# Reading the interface of a minibinder for proteasome assembly chaperone 3

The target is proteasome assembly chaperone 3 from Nematostella vectensis: MAAAIDGSLPVCRQSAALIDGVHTDFLASWYSDRILVLVTQFQKFGTLVSVTRDQPVARPDQAQGGTDSHTFTTKVLMGDDLPIWHVYGQQIFKAINGEDGCKPVLVAIALQNHSPEILKCILGQLESIRQVQTP

The starting design is a 79-residue minibinder: RRVNPFKWKGNELFLYDDGTLIVRDPDGNTVEMIYDEERDLLVLRAASRGARRLRRFVRRHYRTLRRLAKFQRDFFRSQ

Predicted complex (target, then binder):
């Protein structure tokens, strides 16, 4: 059971799951200026990615030109700057921030494989960790 | 349709749940493509009139853009 937020200490939550048969560790820590997320296999930190949400943008396929979408800026601080990290980073940002949150996220990802199914599992675990904090 | 927008290498990428990928440069030019699952190809559907530089960008990064479009379509379908 995750601890209640103490105003003098960051909230830290962790869990573990088998993803595609591989032991995977999850950690989320809420700080005043950011959220730290670790999703690691083999007890490594792998790729370190900073994710922030940008200003809203107009979608190119909308006739009215409304600004109902946000782009995300992903900076790979350690590891190769692969475009897949932009997808992972954005989805992890949404899962750990929820619908209304926009705290910057620093995420360490160390995974054996990448696939839509693996990402779905990761997001489910992170949403579960977030929701313990909500009720 | 759902979209996953982000910035990459100076352009905005809009990845849609139907396999559509739209790339927009800072000047507002666009190139629209669709992932063709049967052929495993990213196929050009439309481009704005001033998109010569953006078409070159798409050609240079074709393999990456195809993989992203396929990944995002499959990801949206799994949700």

The site spans the target's helical residues P83 to Q91 and P116 to L123, along with a loop around R59. The binder meets it with its N-terminal loop, its strands and a helix. All structures and outcomes here are computed, not measured, and real binding may differ.

Each candidate mutates the reference, the best design so far. Mutations always name binder residues.

## 1. P5F, R24F, F75L

Do these mutations help or hurt?

Prediction: They hurt. In the binder's loop, F5 loses proline's contact with target T71. On a strand, F24 loses arginine's hydrogen bond to the target's A58 backbone. In the helix, the smaller L75 no longer reaches target L123. Any of these losses could matter.

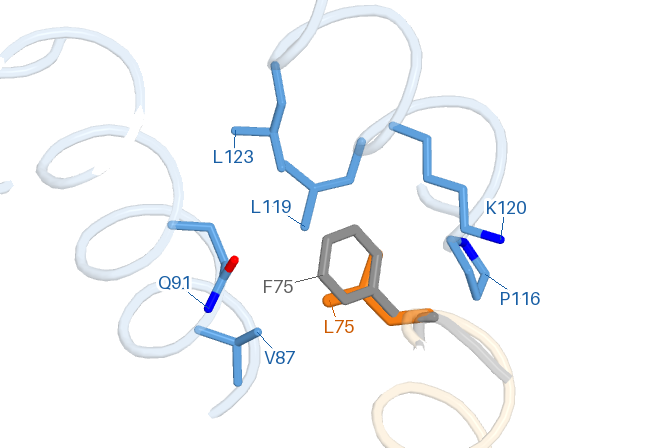
F75L near target Q91, P116, L119, K120 and L123, with the old side chain gray, the new one orange and target residues blue. The close-ups each come from a single predicted structure, whose polar contacts are dashed; the text follows the consensus of the predictions, so the two can differ.

## 2. R1Q

How would R1Q change the interaction with the target?

Prediction: It would strengthen it. The binder's R1 forms a salt bridge with target D61 but sits close to the positive R59. Neutral Q1 makes no lasting contact, and the pose shifts, bringing binder V3 onto target V87 and binder N4 onto target F72. Relief of charge repulsion may allow this reseating. This candidate becomes the reference.

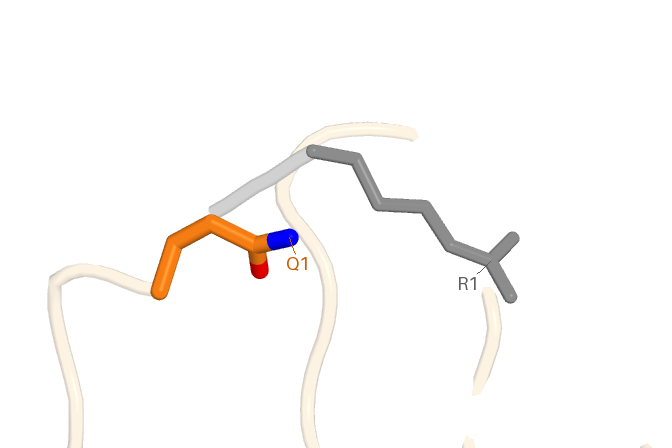
R1Q, with the old binder overlaid on the new pose and no target residue near enough to draw.

## 3. W8M

Is the W8M variant predicted to bind more strongly?

Prediction: No, it appears to bind far more weakly. On the binder's first strand, W8 rests against target P83 and hydrogen-bonds to the D81 backbone. Methionine, with neither a ring nor a side-chain donor, only grazes target H86, and the pose shifts.

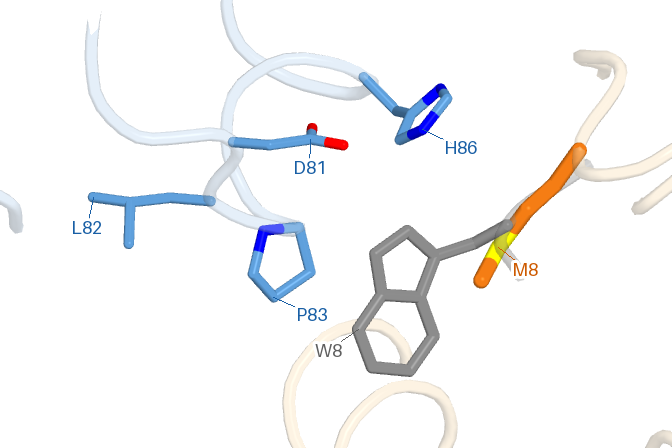
W8M beside target D81, L82, P83 and H86.

## 4. Q1N, R2L, W8Y

Does this trio weaken or strengthen binding?

Prediction: It weakens it greatly. Position 1 stays unengaged, while L2 trades a backbone hydrogen bond with target K94 for contact with R59. Y8 lies against target H86 in a shifted pose. Losing tryptophan's hold on target D81 and P83 is a plausible cause, though not isolated here.

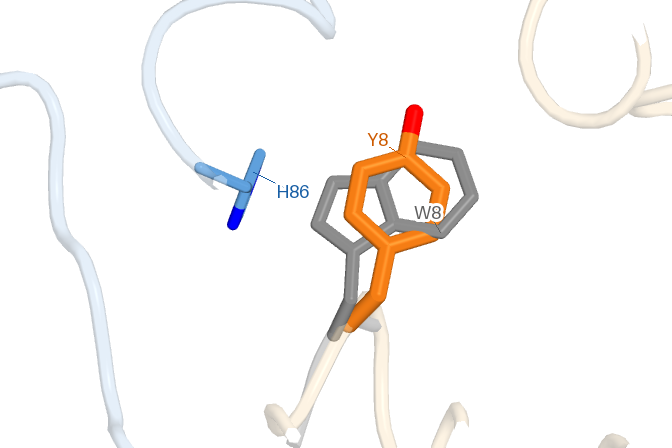
W8Y near target H86, with the old binder overlaid on the new pose.

## 5. N4H, W8Q

Is this pair's effect on affinity enhancing, neutral or detrimental?

Prediction: Strongly detrimental. The mutations replace binder N4, which touches target F72 and Q90, and swap the broad ring at position 8 for a flexible amide. The binder cannot be placed reliably, so its new contacts are unknown.

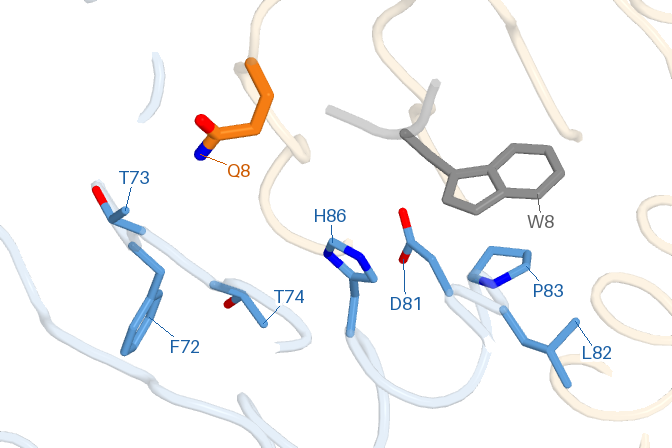
W8Q overlaid on the reference pose, near target D81, P83 and H86.

## 6. N4Q, F6I

Do N4Q and F6I do anything to binding at all?

Prediction: Yes, they strengthen it. The longer Q4 leaves target F72 and hydrogen-bonds to Q90 and Q91. On the first strand, I6 touches target H86 and V87 instead of P83 and H86. The pose shifts, and binder K7 gains a salt bridge with target D54. Neither mutation can claim the gain alone, and both enter the reference.

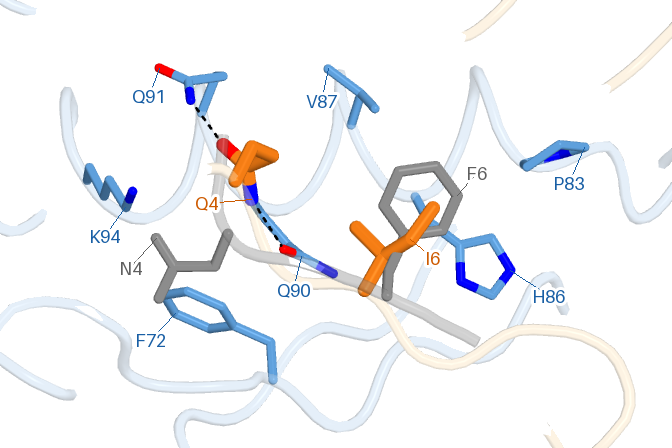
F6I and N4Q among target F72, P83, H86, V87, Q90 and Q91.

## 7. I6F, Q72N, S78P

Does this combination help or hurt?

Prediction: It helps. The restored F6 regains target P83, and the pose shifts, putting binder V3 against target V87 and binder Q4 against target F72. The binder's N72, like the glutamine before it, only brushes target V87, while P78 loses serine's backbone hydrogen bond to target K120. The renewed packing may outweigh the lost hydrogen bonds. All of these mutations carry forward.

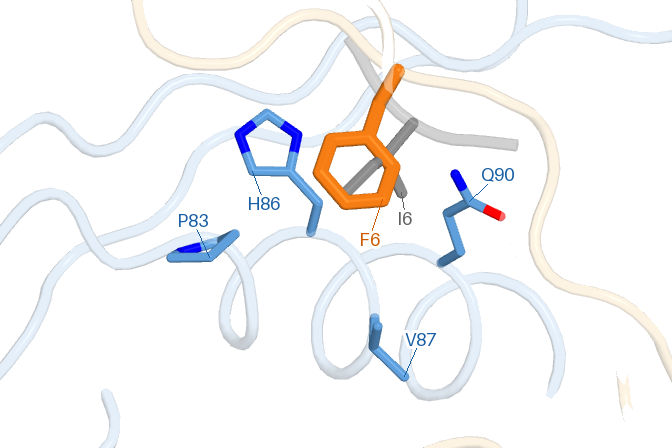
I6F beside target P83, H86, V87 and Q90.

## 8. L13P, L15F

How would these mutations change the interaction?

Prediction: They would weaken it sharply. These leucines on the binder's second strand only skim target P83 and V87, and their replacements make no lasting contact. So small a loss hardly explains the result. Proline, lacking a backbone NH, may disturb the sheet, or phenylalanine may crowd it.

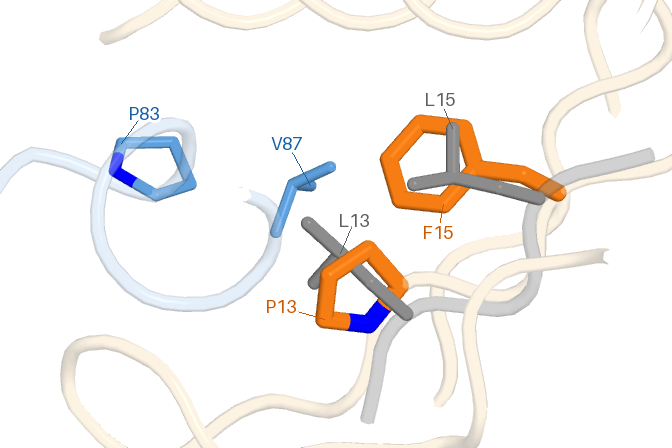
L13P and L15F near target P83 and V87.

## 9. V3A, Q4R, F76I

Is this variant predicted to bind more strongly?

Prediction: No, it appears much weaker. The short A3 loses target V87. R4 keeps target F72 but loses the backbone hydrogen bond to Q90 and brings positive charge near K94. I76 gives up a faint contact with target Q91. Lost packing and repulsion may both contribute.

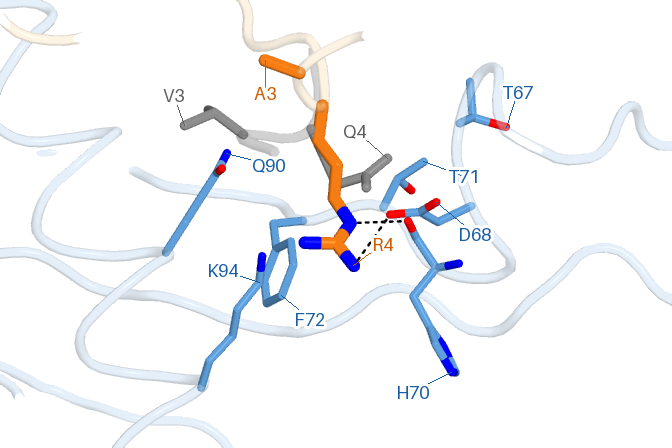
Q4R and V3A near target H70, F72, Q90 and K94.

## 10. W8K

Does W8K weaken or strengthen binding?

Prediction: It weakens it severely, and no dependable pose emerges. Lysine can donate hydrogen bonds, but its flexible, charged side chain is probably a poor substitute for a flat ring against target P83.

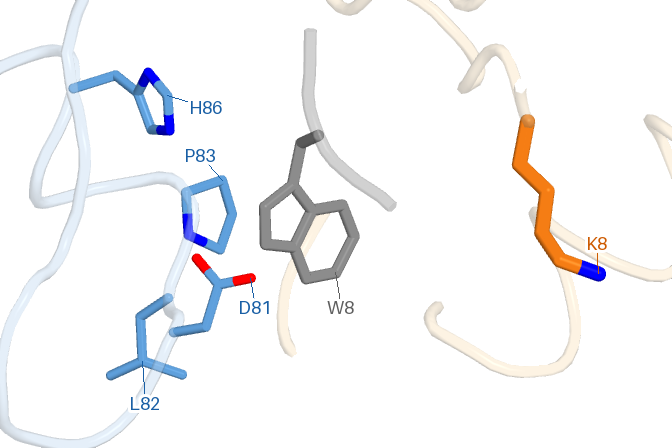
W8K overlaid on the reference pose, beside target D81, L82, P83 and H86.

## 11. F71Q

Is F71Q enhancing, neutral or detrimental for affinity?

Prediction: Detrimental. On the binder's helix, F71 nestles among target I84, Y88, S115, P116 and L119. Glutamine keeps only I84 and adds a hydrogen bond to the target's H114 backbone, apparently too little to repay the lost hydrophobic packing.

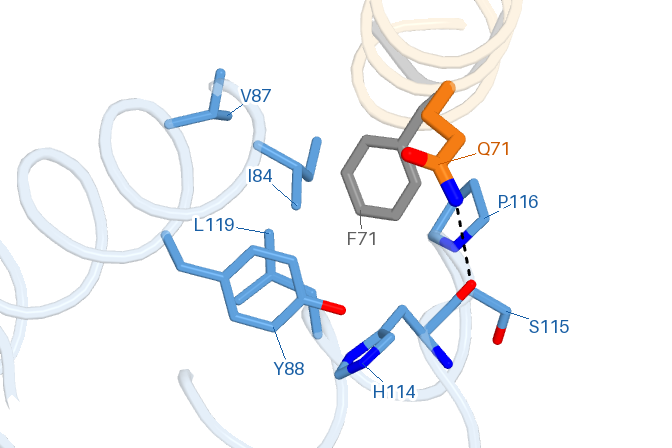
F71Q among target I84, Y88, H114, S115, P116 and L119.

## 12. F6N, F71V

Does this pair do anything to binding?

Prediction: Yes, it weakens it greatly. The binder adopts a different pose, with N6 against target M78 and V71 against target F45. Removing both aromatic rings probably leaves too little to hold it at the original site.

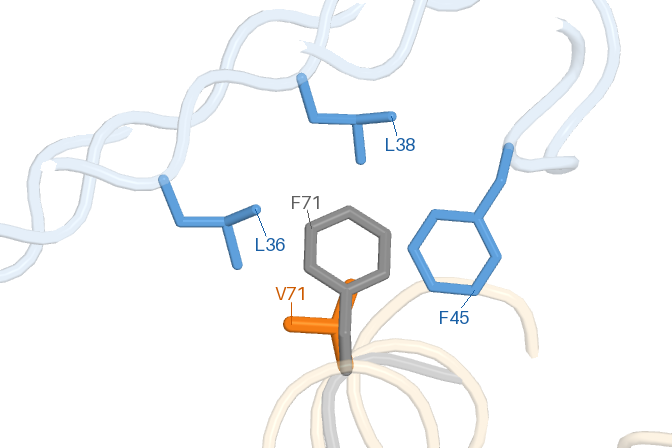
F71V near target L36, L38 and F45, with the old binder overlaid on the new pose.

## 13. F71Y, F75L

Do F71Y and F75L help or hurt?

Prediction: Neither. Y71 keeps phenylalanine's contacts and adds hydrogen bonds to target Y88 and the S115 backbone. L75 retains target P116, L119 and K120 but loses Q91, L123 and the backbone hydrogen bond to K120. Gain and loss may cancel, or both may be small. The reference stays.

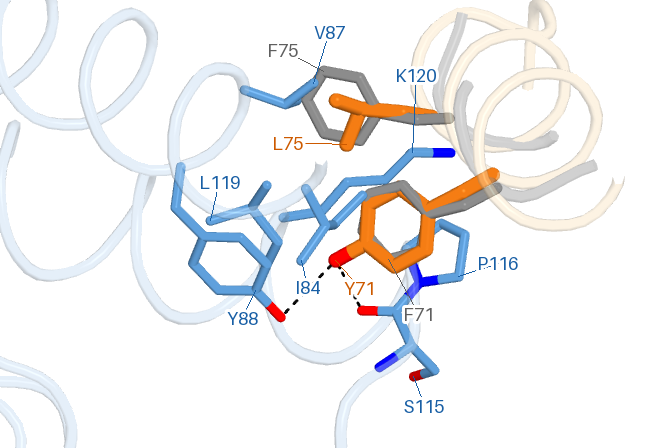
F71Y and F75L among target I84, Y88, S115, P116, L119 and K120.

## 14. P5S, T64N

How would this pair change the interaction?

Prediction: It would weaken it considerably. Unlike proline, S5 makes a backbone hydrogen bond to target Q90, and the helix's N64 still touches target P83. Yet the pose shifts, and binder V3 and Q4 lose their former contacts. Proline may have been holding that loop in shape.

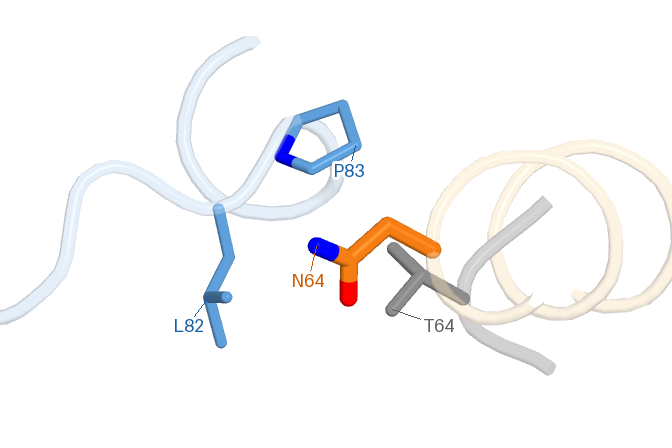
T64N beside target L82 and P83.

## 15. W8F

Is the W8F variant predicted to bind more strongly?

Prediction: No, it appears far weaker. F8 still lies against target P83 but cannot hydrogen-bond to the D81 backbone. An aromatic ring alone seems insufficient, which points to tryptophan's larger surface, its ring NH, or both.

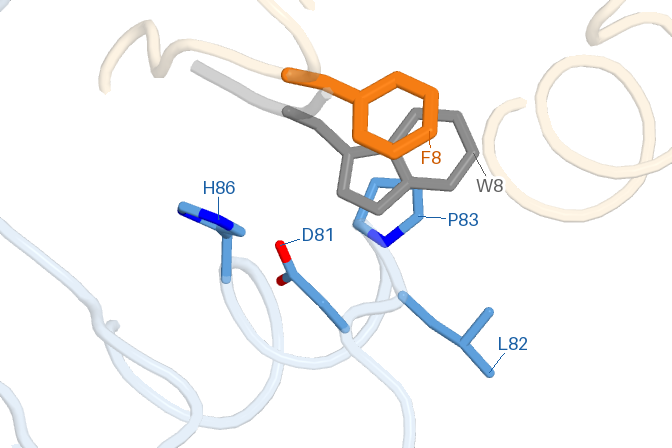
W8F beside target D81, L82, P83 and H86.

## 16. L68R, F75I

Does this pair weaken or strengthen binding?

Prediction: It weakens it drastically, leaving the binder's placement uncertain. The helix's L68 normally covers target P83 and I84, a nonpolar patch unlikely to welcome arginine, and isoleucine has less reach than F75. Their separate effects are unknown.

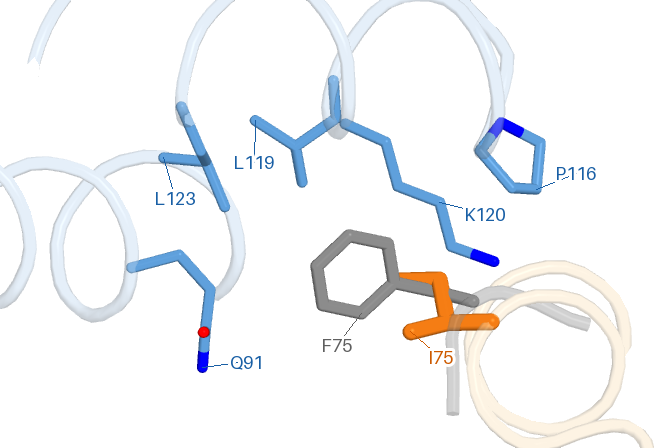
F75I overlaid on the reference pose, near target Q91, P116, L119, K120 and L123.

## 17. K7E, F76Q

Are these mutations enhancing, neutral or detrimental for affinity?

Prediction: Neutral. Binder position 7 only grazes target H86 with either charge, and Q76 loses just a marginal contact with target Q91. Both positions seem peripheral in this pose. The reference is unchanged.

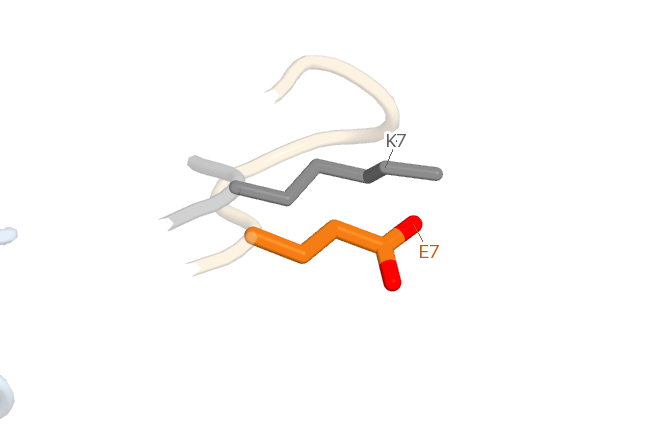
K7E, with no target residue near enough to draw.

## 18. F6Y, L68M

Do F6Y and L68M do anything to binding at all?

Prediction: Yes, they weaken it greatly, and no reliable pose is found. Tyrosine adds a hydroxyl to the ring facing target P83 and H86, while methionine changes the shape facing P83 and I84. The fit around P83 may be tight, but either mutation could be responsible.

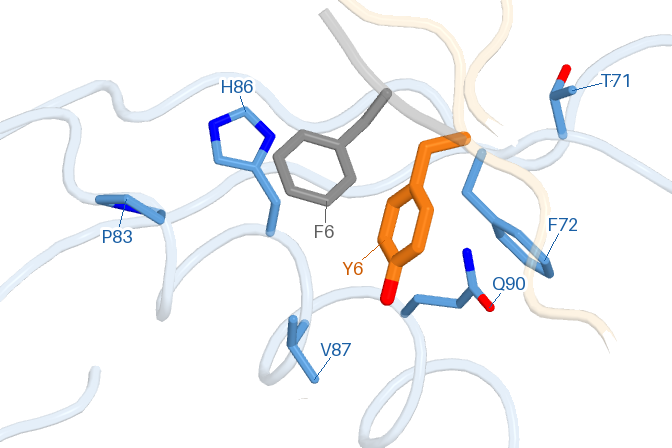
F6Y near target F72, P83, H86, V87 and Q90.

## What the target wants

The best design is candidate 7, which carries R1Q, N4Q, Q72N and S78P. It is predicted to bind far better than the start, with a confidently modelled interface.

Its sequence is: QRVQPFKWKGNELFLYDDGTLIVRDPDGNTVEMIYDEERDLLVLRAASRGARRLRRFVRRHYRTLRRLAKFNRDFFRPQ

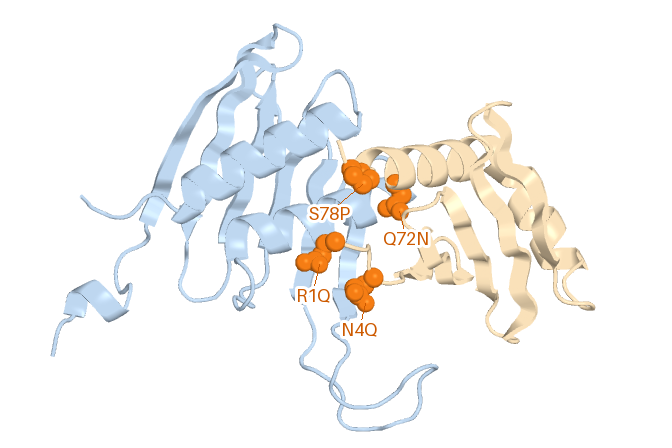
The final complex, with the target pale blue, the binder pale orange and side chains that differ from the start as orange spheres.

The predictions favor surrounding target P83 with binder F6, W8, T64 and L68. Tryptophan at position 8 is the clearest preference, pairing a broad ring with a hydrogen bond to target D81. Position 6 appears to suit a hydrophobic side chain, phenylalanine or possibly isoleucine, and position 68 is best left as leucine.

On the binder's helix, they favor an aromatic ring at position 71, between target I84, Y88 and L119, and a large hydrophobic residue at position 75, where phenylalanine reaches target L123. In the binder's loop, they favor neutral glutamine over arginine at position 1, V3 against target V87, and Q4 against target F72 and Q90.

Above all, the predictions argue against replacing W8 or trading the ring of F71 for a polar chain. Less certainly, since these mutations come in groups, they discourage arginine at binder positions 4 and 68, proline in the second strand and the loss of P5.